# Designing a nanobody against an Aquitalea DUF4936 protein

The target is a DUF4936 domain-containing protein from Aquitalea.

Target sequence: MISDFALLQSLQTIEESQPMSCELYVYYKICPEQAPLLLPRLRQMQAGLSAHGVQASLLCRQDEAQQDGLHTWMEVYRQVSDARMFTRQLQQALCDCGLDQVLTARHAEWFVPVAGEERQSRRRE

Starting nanobody, numbered sequentially along the chain: EVQLVESGGGLVQAGGSLRLSCVASGIDVDKRFLAWYRQPPGNERDWVATILKKYTDYADSVKGRFTVSRDNAKNTLYLQMNSLEPEDTATYYCWDFNNKIWGQGTLVTVSS

This is the structural model for those sequences.
Amino acid sequence: MISDFALLQSLQTIEESQPMSCELYVYYKICPEQAPLLLPRLRQMQAGLSAHGVQASLLCRQDEAQQDGLHTWMEVYRQVSDARMFTRQLQQALCDCGLDQVLTARHAEWFVPVAGEERQSRRRE
Amino acid sequence: EVQLVESGGGLVQAGGSLRLSCVASGIDVDKRFLAWYRQPPGNERDWVATILKKYTDYADSVKGRFTVSRDNAKNTLYLQMNSLEPEDTATYYCWDFNNKIWGQGTLVTVSS
């Protein structure tokens, strides 16, 4: 009885566990001629990815702008609750707008909050 | 070998229309990220219009007057230019995003 009860509570705790919010950073190099073609497509793609509270933005690395005539662009996705699902959603969005065969040299890095910046109520125990 | 050949330029009066063509070889236009650029005399090349799959985008200066399209059977990209203004005078270029290949250009002159 106690072991069965503990097992049920353990299963309920696991099922009710929420993964930490994570952030995805996707970056690549763009020449100036590519920028006006790409910008409207990326804006539309990111607008369509606003599911489950995902917050999207597009940045350009300022200090690299003149090297080799290439600019580094970075897509930022914050408040991602399910990284595997979002990875699929992002790939589908790239395919839908045709960018999957255009932006083939995308570098992607996942980040989570540093330990100790998790939910405060959990940490007070 | 990838080649882009523009044609259809010429002299036209303001308010007139003209259709430019870009015939591609070595690539398939139906899946490519293609664009029209123009270079006014003595100036830098400026982006005009883009096509990718079913999506099209335009520079503000040409919205509502220019239309980009393609004919996959002829492997050809088009730019339909209506309500032409003297400011549209330029050499027009076709450009492929991935190969970064330019055509030779076709000159459009809009007289007042």
């Amino acid at each position: 009885m106690i072991s069965d009860f503990a097992l049920l509570q353990s299963l309920q705790t696991i099922e009710e566990s929420q993964p930490m919010s994570c952030e995805l950073y996707v970056y690549y190099k763009i020449c100036p001629e590519q920028a006006p073609l790409l910008l409207p497509r990326l804006r539309q793609m990111q607008a369509g990815l606003s599911a489950h509270g995902v917050q999207a933005s597009l940045l350009c690395r300022q200090d690299e702008a003149q090297q080799d005539g290439l600019h580094t662009w970075m897509e930022v996705y914050r408040q991602v609750s399910d990284a595997r699902m979002f990875t699929r959603q992002l790939q589908q969005a790239l395919c839908d707008c045709g960018l999957d065969q255009v932006l083939t040299a995308r570098h992607a890095e996942w980040f989570v909050p540093v330990a100790g910046e998790e939910r405060q109520s959990r940490r007070r125990e | 070998e990838v080649q882009l050949v523009e044609s259809g330029g010429g002299l036209v009066q303001a308010g007139g229309s003209l259709r430019l063509s870009c015939v591609a070889s070595g690539i398939d236009v139906d899946k490519r990220f293609l664009a029209w650029y123009r270079q006014p005399p003595g100036n830098e090349r400026d982006w005009v219009a883009t096509i990718l799959k079913k999506y099209t985008d335009y520079a503000d200066s040409v919205k509502g007057r220019f239309t980009v399209s393609r004919d996959n059977a002829k492997n050809t990209l088009y730019l339909q230019m209506n309500s032409l203004e003297p400011e549209d005078t330029a050499t027009y270029y076709c450009w492929d995003f991935n190969n970064k290949i330019w055509g030779q250009g076709t000159l459009v002159t809009v007289s007042s």

All structures and binding outcomes here are computed predictions, and none comes from an assay.

## CDR3 and CDR2 against the target's helices

Binder W95 packs against target E33, Q34 and L37, while binder N98 hydrogen-bonds to the backbone of target V102. Does W95Y+N98K do anything to binding at all?

Prediction: Yes, it weakens it greatly, and the starting sequence remains the working design. No reliable pose emerges, and this pair alone cannot show which mutation is responsible.

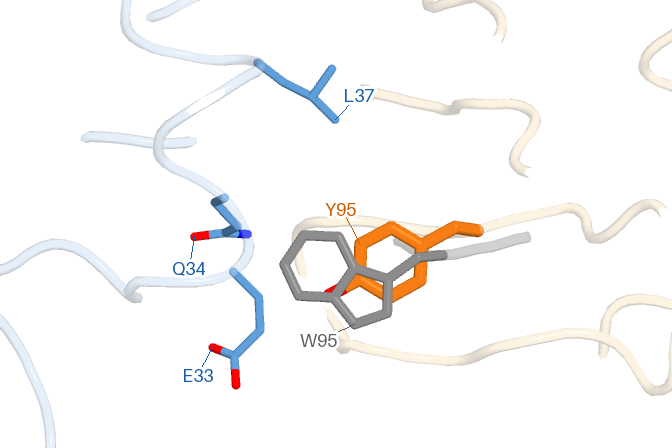
W95Y is shown near target E33, Q34 and L37, with the old side chain gray, the new one orange and target residues blue. These views use one predicted model apiece and draw its polar contacts as dashes; the text follows the consensus of the predictions, so the two can differ.

Binder Y55 lies against target R41 and C97, and binder D57 touches target P40 and forms a salt bridge with R41. Is Y55Q+D57Y tolerated without loss of affinity?

Prediction: No, much affinity is lost. The model cannot place this design with confidence. Losing the negative charge beside target R41 is a plausible cause, though both mutations may contribute.

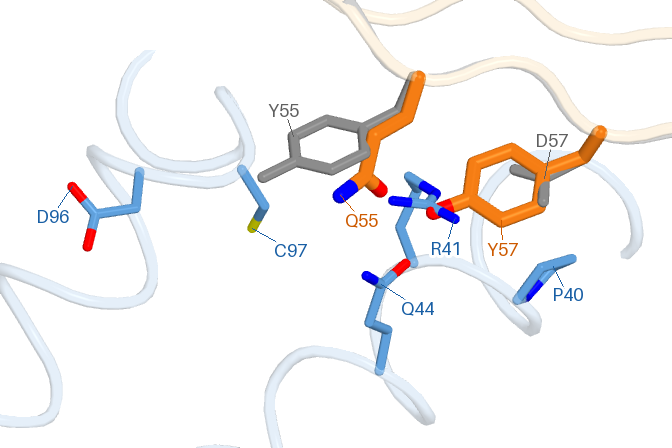
Y55Q+D57Y is overlaid on the earlier pose, near target P40, R41 and C97.

Binder F97 contacts target Q34, L37, L38 and V102, with a backbone hydrogen bond to Q34, and binder N98 bonds to target V102. Does F97A+N98K tend to improve or spoil binding?

Prediction: It tends to improve it, and this becomes the working design. A97 keeps the backbone bond, while K98 only grazes target Q101 and V102. Binder K31 and F33 gain backbone hydrogen bonds to target Q101, and binder W47 reaches target L37. Removing the ring may let the nanobody settle differently, although neither mutation is tested alone. Since N98K appears here too, W95Y looks the likelier problem in the first design.

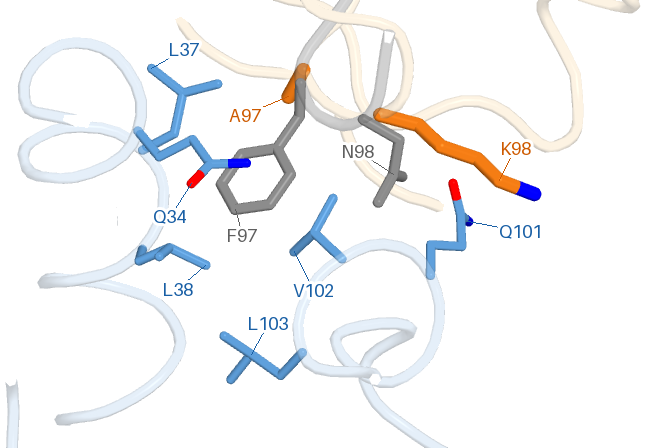
F97A+N98K is shown with target Q34, L37, L38, Q101 and V102.

Binder D57 still rests on target P40 and pairs with R41. Does D57G make any difference to binding?

Prediction: Yes, it weakens it sharply. No convincing pose remains. Glycine offers neither charge nor side-chain packing, which suggests that the aspartate anchors this edge of the interface.

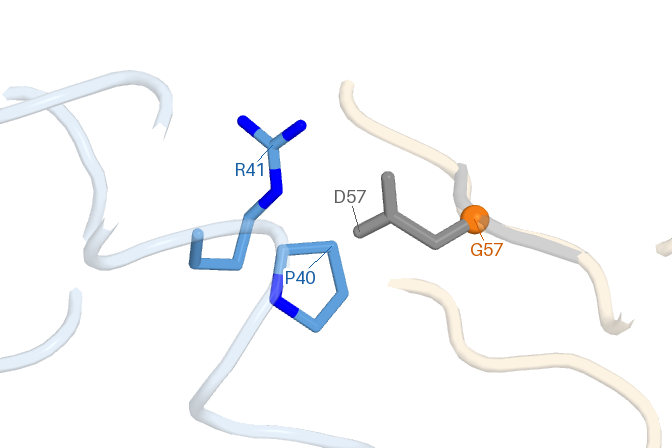
D57G is overlaid on the earlier pose beside target P40 and R41.

## The hydrophobic patch around target L37

Binder F33 packs against target L37, L38 and V102, and its backbone bonds to target Q101. Can the interface accept F33Y without losing affinity?

Prediction: No, affinity drops steeply, and the pose becomes uncertain. Tyrosine adds only a hydroxyl, so the ring probably sits where there is little room or no partner for that group.

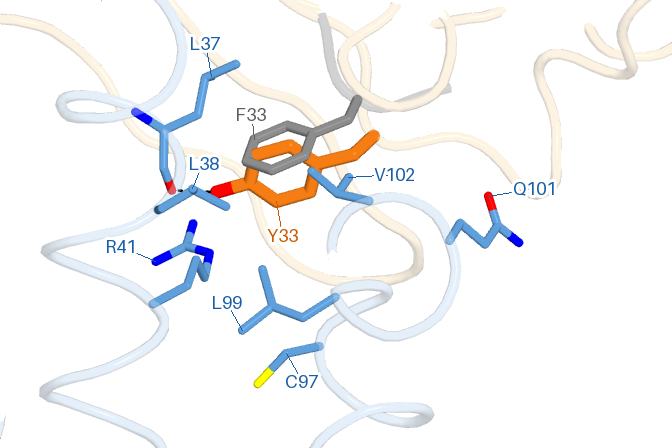
F33Y is shown among target L37, L38, Q101 and V102.

Binder T50 touches target L37, and binder K100 touches target C31. Is T50D+K100Y likely to help or harm binding?

Prediction: It is likely to harm it severely. The model finds no dependable arrangement. A carboxylate beside a leucine could be costly to bury, but the effect of K100Y cannot be separated out.

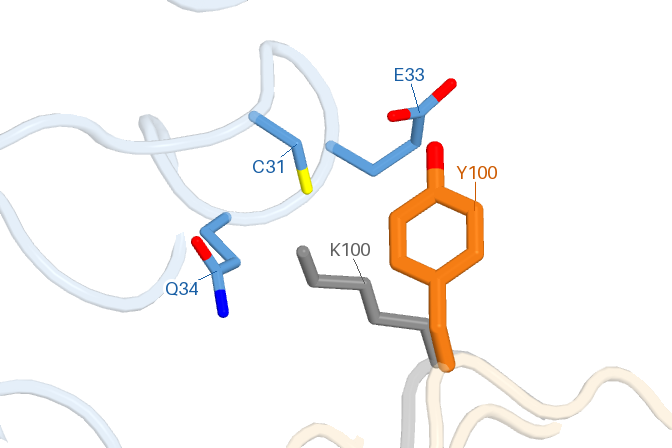
K100Y is overlaid on the earlier pose near target C31, E33 and Q34.

Binder L52 lies against target C97 and G98. Does L52V affect binding at all?

Prediction: Yes, it strengthens it, and L52V joins the working design. Valine contacts target R41 and G98. Binder F33 now reaches those same residues while leaving target L38, and binder A35 and W95 lose contacts with target L37 and C31, respectively. A shorter hydrophobic side chain may let the neighboring phenylalanine fit more snugly.

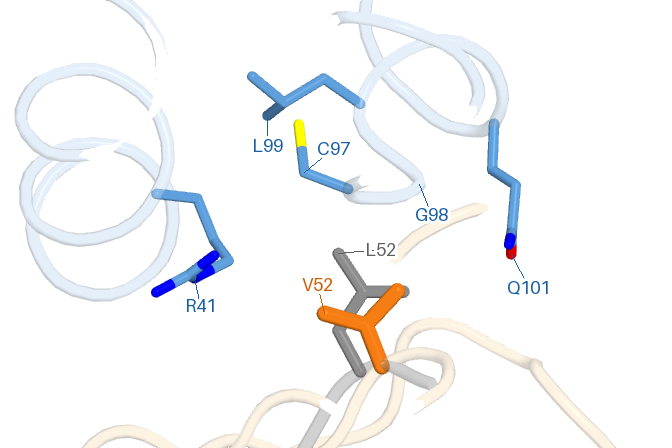
L52V is shown with target R41, C97 and G98.

Binder F33 now contacts target L37, R41, G98, L99 and V102, alongside its backbone bond to Q101. Is F33Q tolerated with affinity intact?

Prediction: No, affinity is lost. Glutamine hydrogen-bonds to the backbone of target L37 and packs against L37 and V102, but binder K31 loses its bond to target Q101. The new polar contact apparently cannot replace the ring's broad coverage.

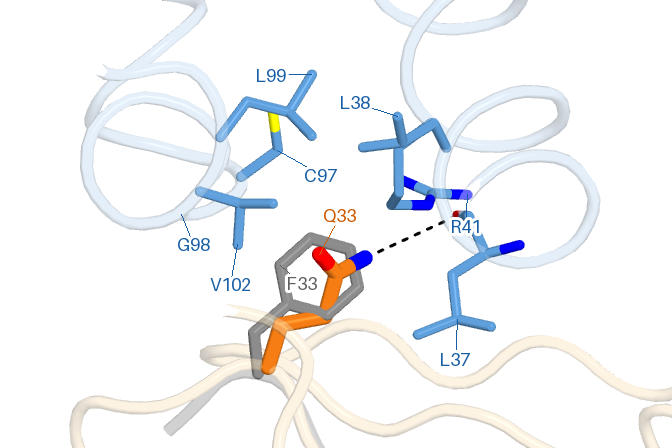
F33Q is shown with target L37, R41, G98, L99 and V102.

## Target R41 and the surrounding surface

Binder D57 retains its contact with target P40 and its salt bridge to R41. Would D57N tend to improve or spoil binding?

Prediction: It tends to spoil it. Asparagine still touches target P40 and hydrogen-bonds to R41. Because the shape hardly changes, the loss points to the charge itself, with a neutral hydrogen bond only a partial substitute.

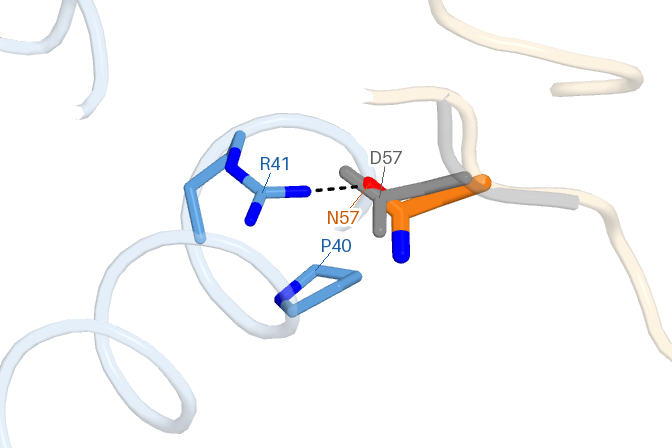
D57N is shown beside target P40 and R41.

Binder A97 sits against target L37. Does A97H do anything to binding?

Prediction: Yes, it weakens it greatly, leaving no trustworthy pose. The starting design accommodates phenylalanine here, so size alone is an incomplete explanation. Histidine's polarity may suit the leucine poorly, or the adjusted interface may no longer have room for a ring.

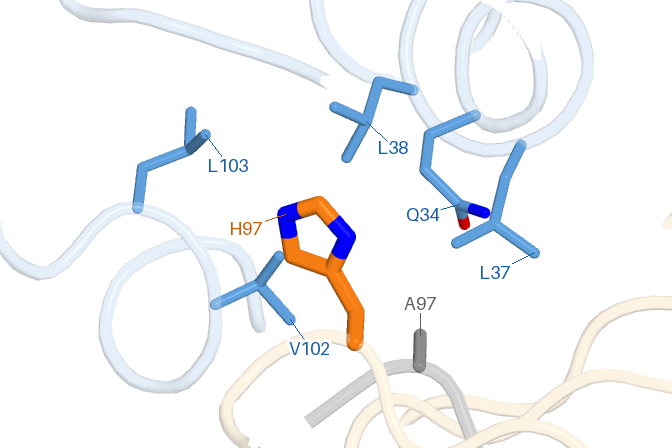
A97H is shown near target Q34, L37, L38 and V102.

Binder R32 only brushes target Q101, while binder D57 engages target P40 and R41. Does affinity survive R32L+D57G?

Prediction: No, it falls a long way. L32 remains marginal, and G57 makes no consistent contact. Despite a few gains elsewhere, binder K31 loses its bond to target Q101, and binder F33 leaves target R41 and G98. D57G is damaging alone, so it probably accounts for much of this result.

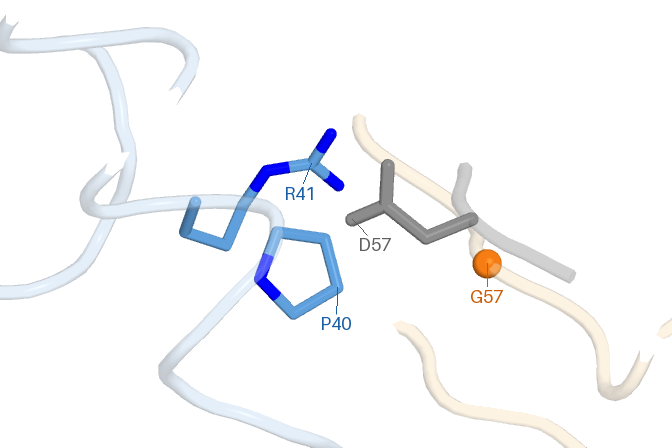
D57G is shown with target P40 and R41.

Binder V52 packs against target R41 and G98. Is binding better or worse with V52D?

Prediction: It is far worse, even though D52 forms a salt bridge with target R41. Binder K53, Y55 and D57 lose their packing against target G98, C97 and P40, respectively. This position seems to need a compact nonpolar group, and the extra charge may disturb CDR2 by competing with D57 for the arginine.

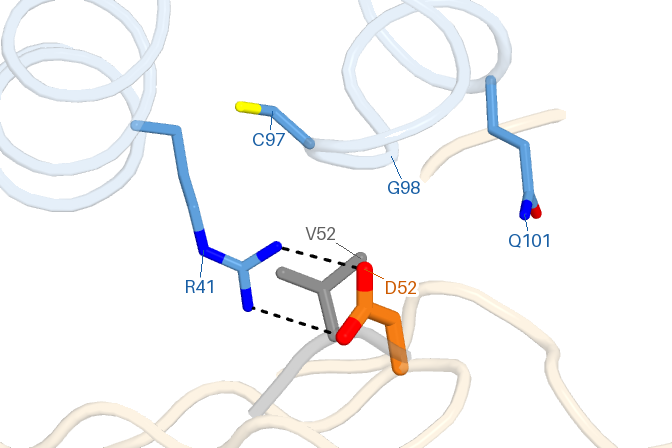
V52D is shown with target R41, C97 and G98.

Binder T50 now makes only faint contact with target L37. Does T50P change binding at all?

Prediction: Yes, it weakens it substantially. Proline packs against target L37, and binder R45 gains a salt bridge to target E33. However, binder F33 and K53 lose target G98, and binder Y55 loses target C97. Proline restricts the backbone and lacks an amide hydrogen, so it may distort the strand leading into CDR2.

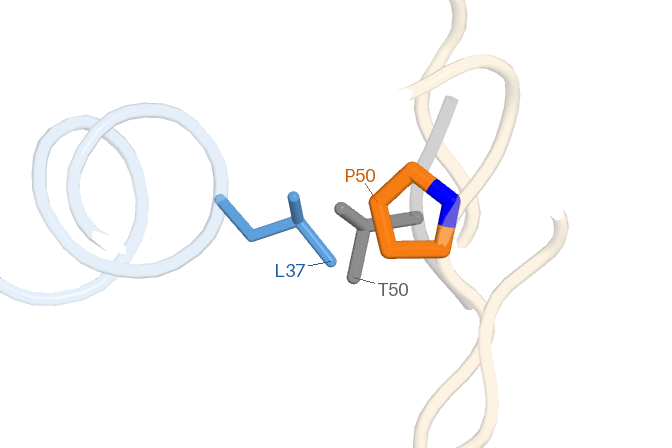
T50P is shown beside target L37.

## The face spanning target E33 to V102

Binder Y55 contacts target R41 and C97, and binder W95 contacts target E33, Q34 and L37. Is Y55N+W95L tolerated without loss of affinity?

Prediction: Yes, and affinity even improves, so both mutations enter the working design. N55 hydrogen-bonds to and packs against target R41, while L95 hardly reaches target L37. Binder Y37 gains packing and binder R45 a salt bridge with target E33. Binder K98 meets target Q101, though binder K53 loses its packing on target G98. Smaller side chains may let the framework approach more closely, but the credit belongs to the pair.

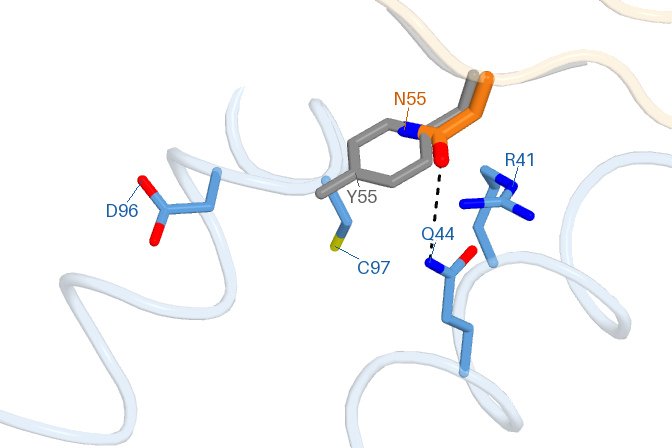
Y55N is shown near target R41, Q44, D96 and C97.

Binder A35 lightly touches target L37, and binder N55 bonds to and packs against target R41. Does A35V+N55Q tend to improve or spoil binding?

Prediction: It tends to spoil it badly. V35 has no lasting target contact, Q55 hydrogen-bonds to target R41 through both backbone and side chain, and binder Y37 loses its packing on target E33. These contacts do little to explain so large a drop, and either mutation could be responsible.

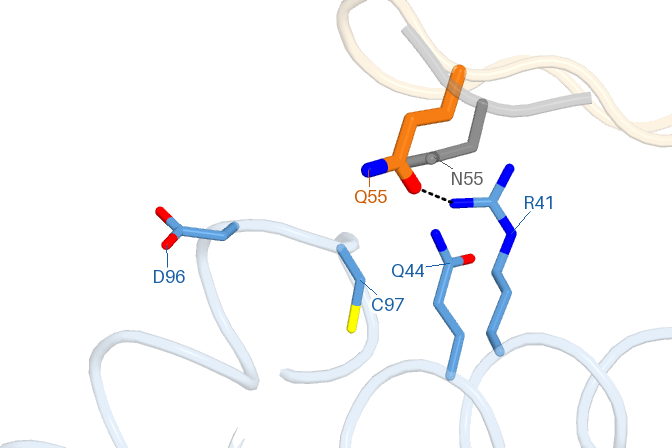
N55Q is shown near target R41, Q44, D96 and C97.

Binder F33 covers target L37, R41, G98, Q101 and V102, while binder A97 just grazes target Q34, L37 and V102. Does F33I+A97L have any effect on binding?

Prediction: Yes, it weakens it greatly, and no clear pose is found. Both replacements are hydrophobic, so shape is a likely issue. Isoleucine lacks the flat ring, and leucine may crowd its surroundings, but their effects are not separated.

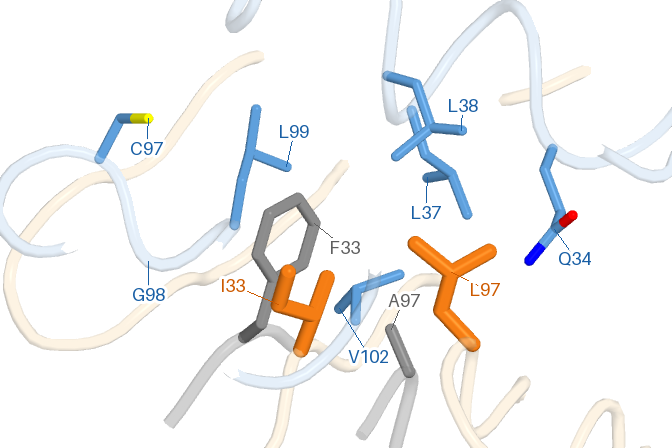
F33I+A97L is shown with target Q34, L37, L38, G98 and V102.

Binder F33 still spans the surface from target L37 to V102. Can F33S be made without sacrificing affinity?

Prediction: No, the loss is large, and the model cannot settle on a pose. Serine is small and polar, and probably leaves most of the ring's space unfilled.

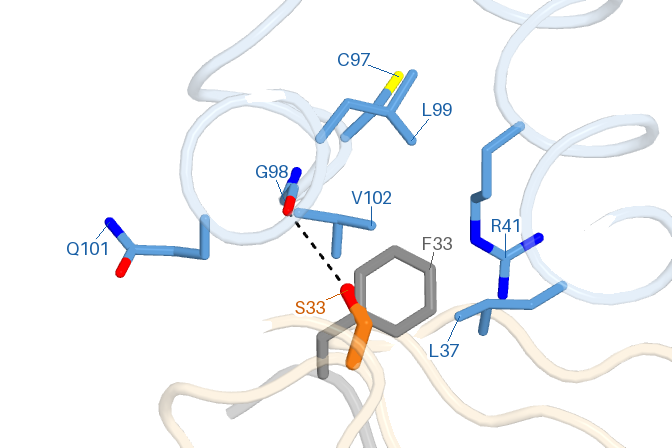
F33S is shown with target L37, R41, G98, Q101 and V102.

Binder F33 holds those same contacts, and binder K53 hydrogen-bonds to the backbone of target C95. Will F33R+K53R help or hurt binding?

Prediction: It hurts it severely, with no credible pose. K53R preserves charge, whereas F33R puts a positive group on a largely nonpolar patch next to target R41. That makes F33R the stronger suspect, though K53R is untested alone.

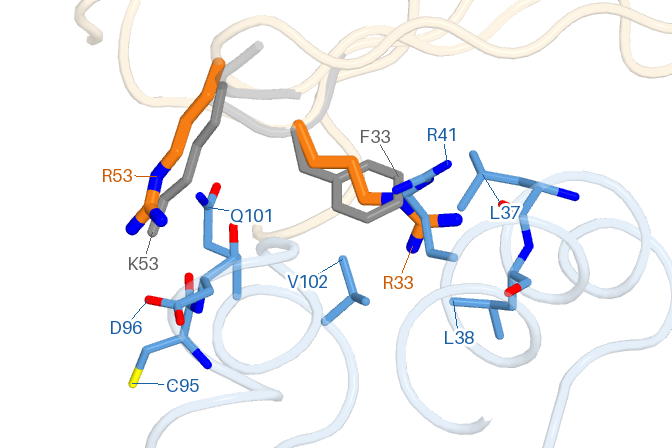
F33R+K53R is overlaid on the earlier pose near target L37, R41, C95 and V102.

## The assembled interface

The best design carries L52V+Y55N+W95L+F97A+N98K. It is predicted to bind far better than the starting nanobody, with a confidently modelled interface.

Final sequence: EVQLVESGGGLVQAGGSLRLSCVASGIDVDKRFLAWYRQPPGNERDWVATIVKKNTDYADSVKGRFTVSRDNAKNTLYLQMNSLEPEDTATYYCLDAKNKIWGQGTLVTVSS

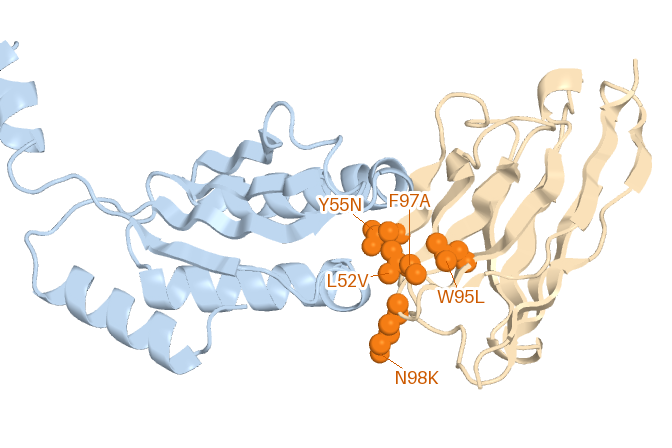
The final complex is shown with the target pale blue, the binder pale orange and the side chains that differ from the start as orange spheres.

## What this target wants from a binder

The predictions favor phenylalanine at binder position 33, covering target L37, R41, G98, Q101 and V102. Every replacement tried, alone or paired, lowers predicted binding. They also favor aspartate at binder 57 to pair with target R41, where asparagine falls short and glycine does much worse.

Beside these anchors, the favored residues are a compact hydrophobic valine at binder 52 and, as parts of paired changes, asparagine at 55, leucine at 95, alanine at 97 and lysine at 98. Four of the five retained mutations shrink a side chain, suggesting that a close overall fit matters more than bulk.

The modelled interface also rests on binder Y37, R45 and W102 around target E33, and binder W47 against target P36 and L37. Hydrogen bonds link the backbones of binder K31 and F33 to target Q101, and binder K53 to the backbone of target C95. None of these supporting side chains, apart from F33, is tested by a single mutation.

The predictions argue against aspartate at binder 52, proline at 50 and histidine at 97, and, less directly, against aspartate at 50, glutamine at 55 and tyrosine at 95. They give no reason to add a salt bridge or hydrogen bond at the expense of the packing around it.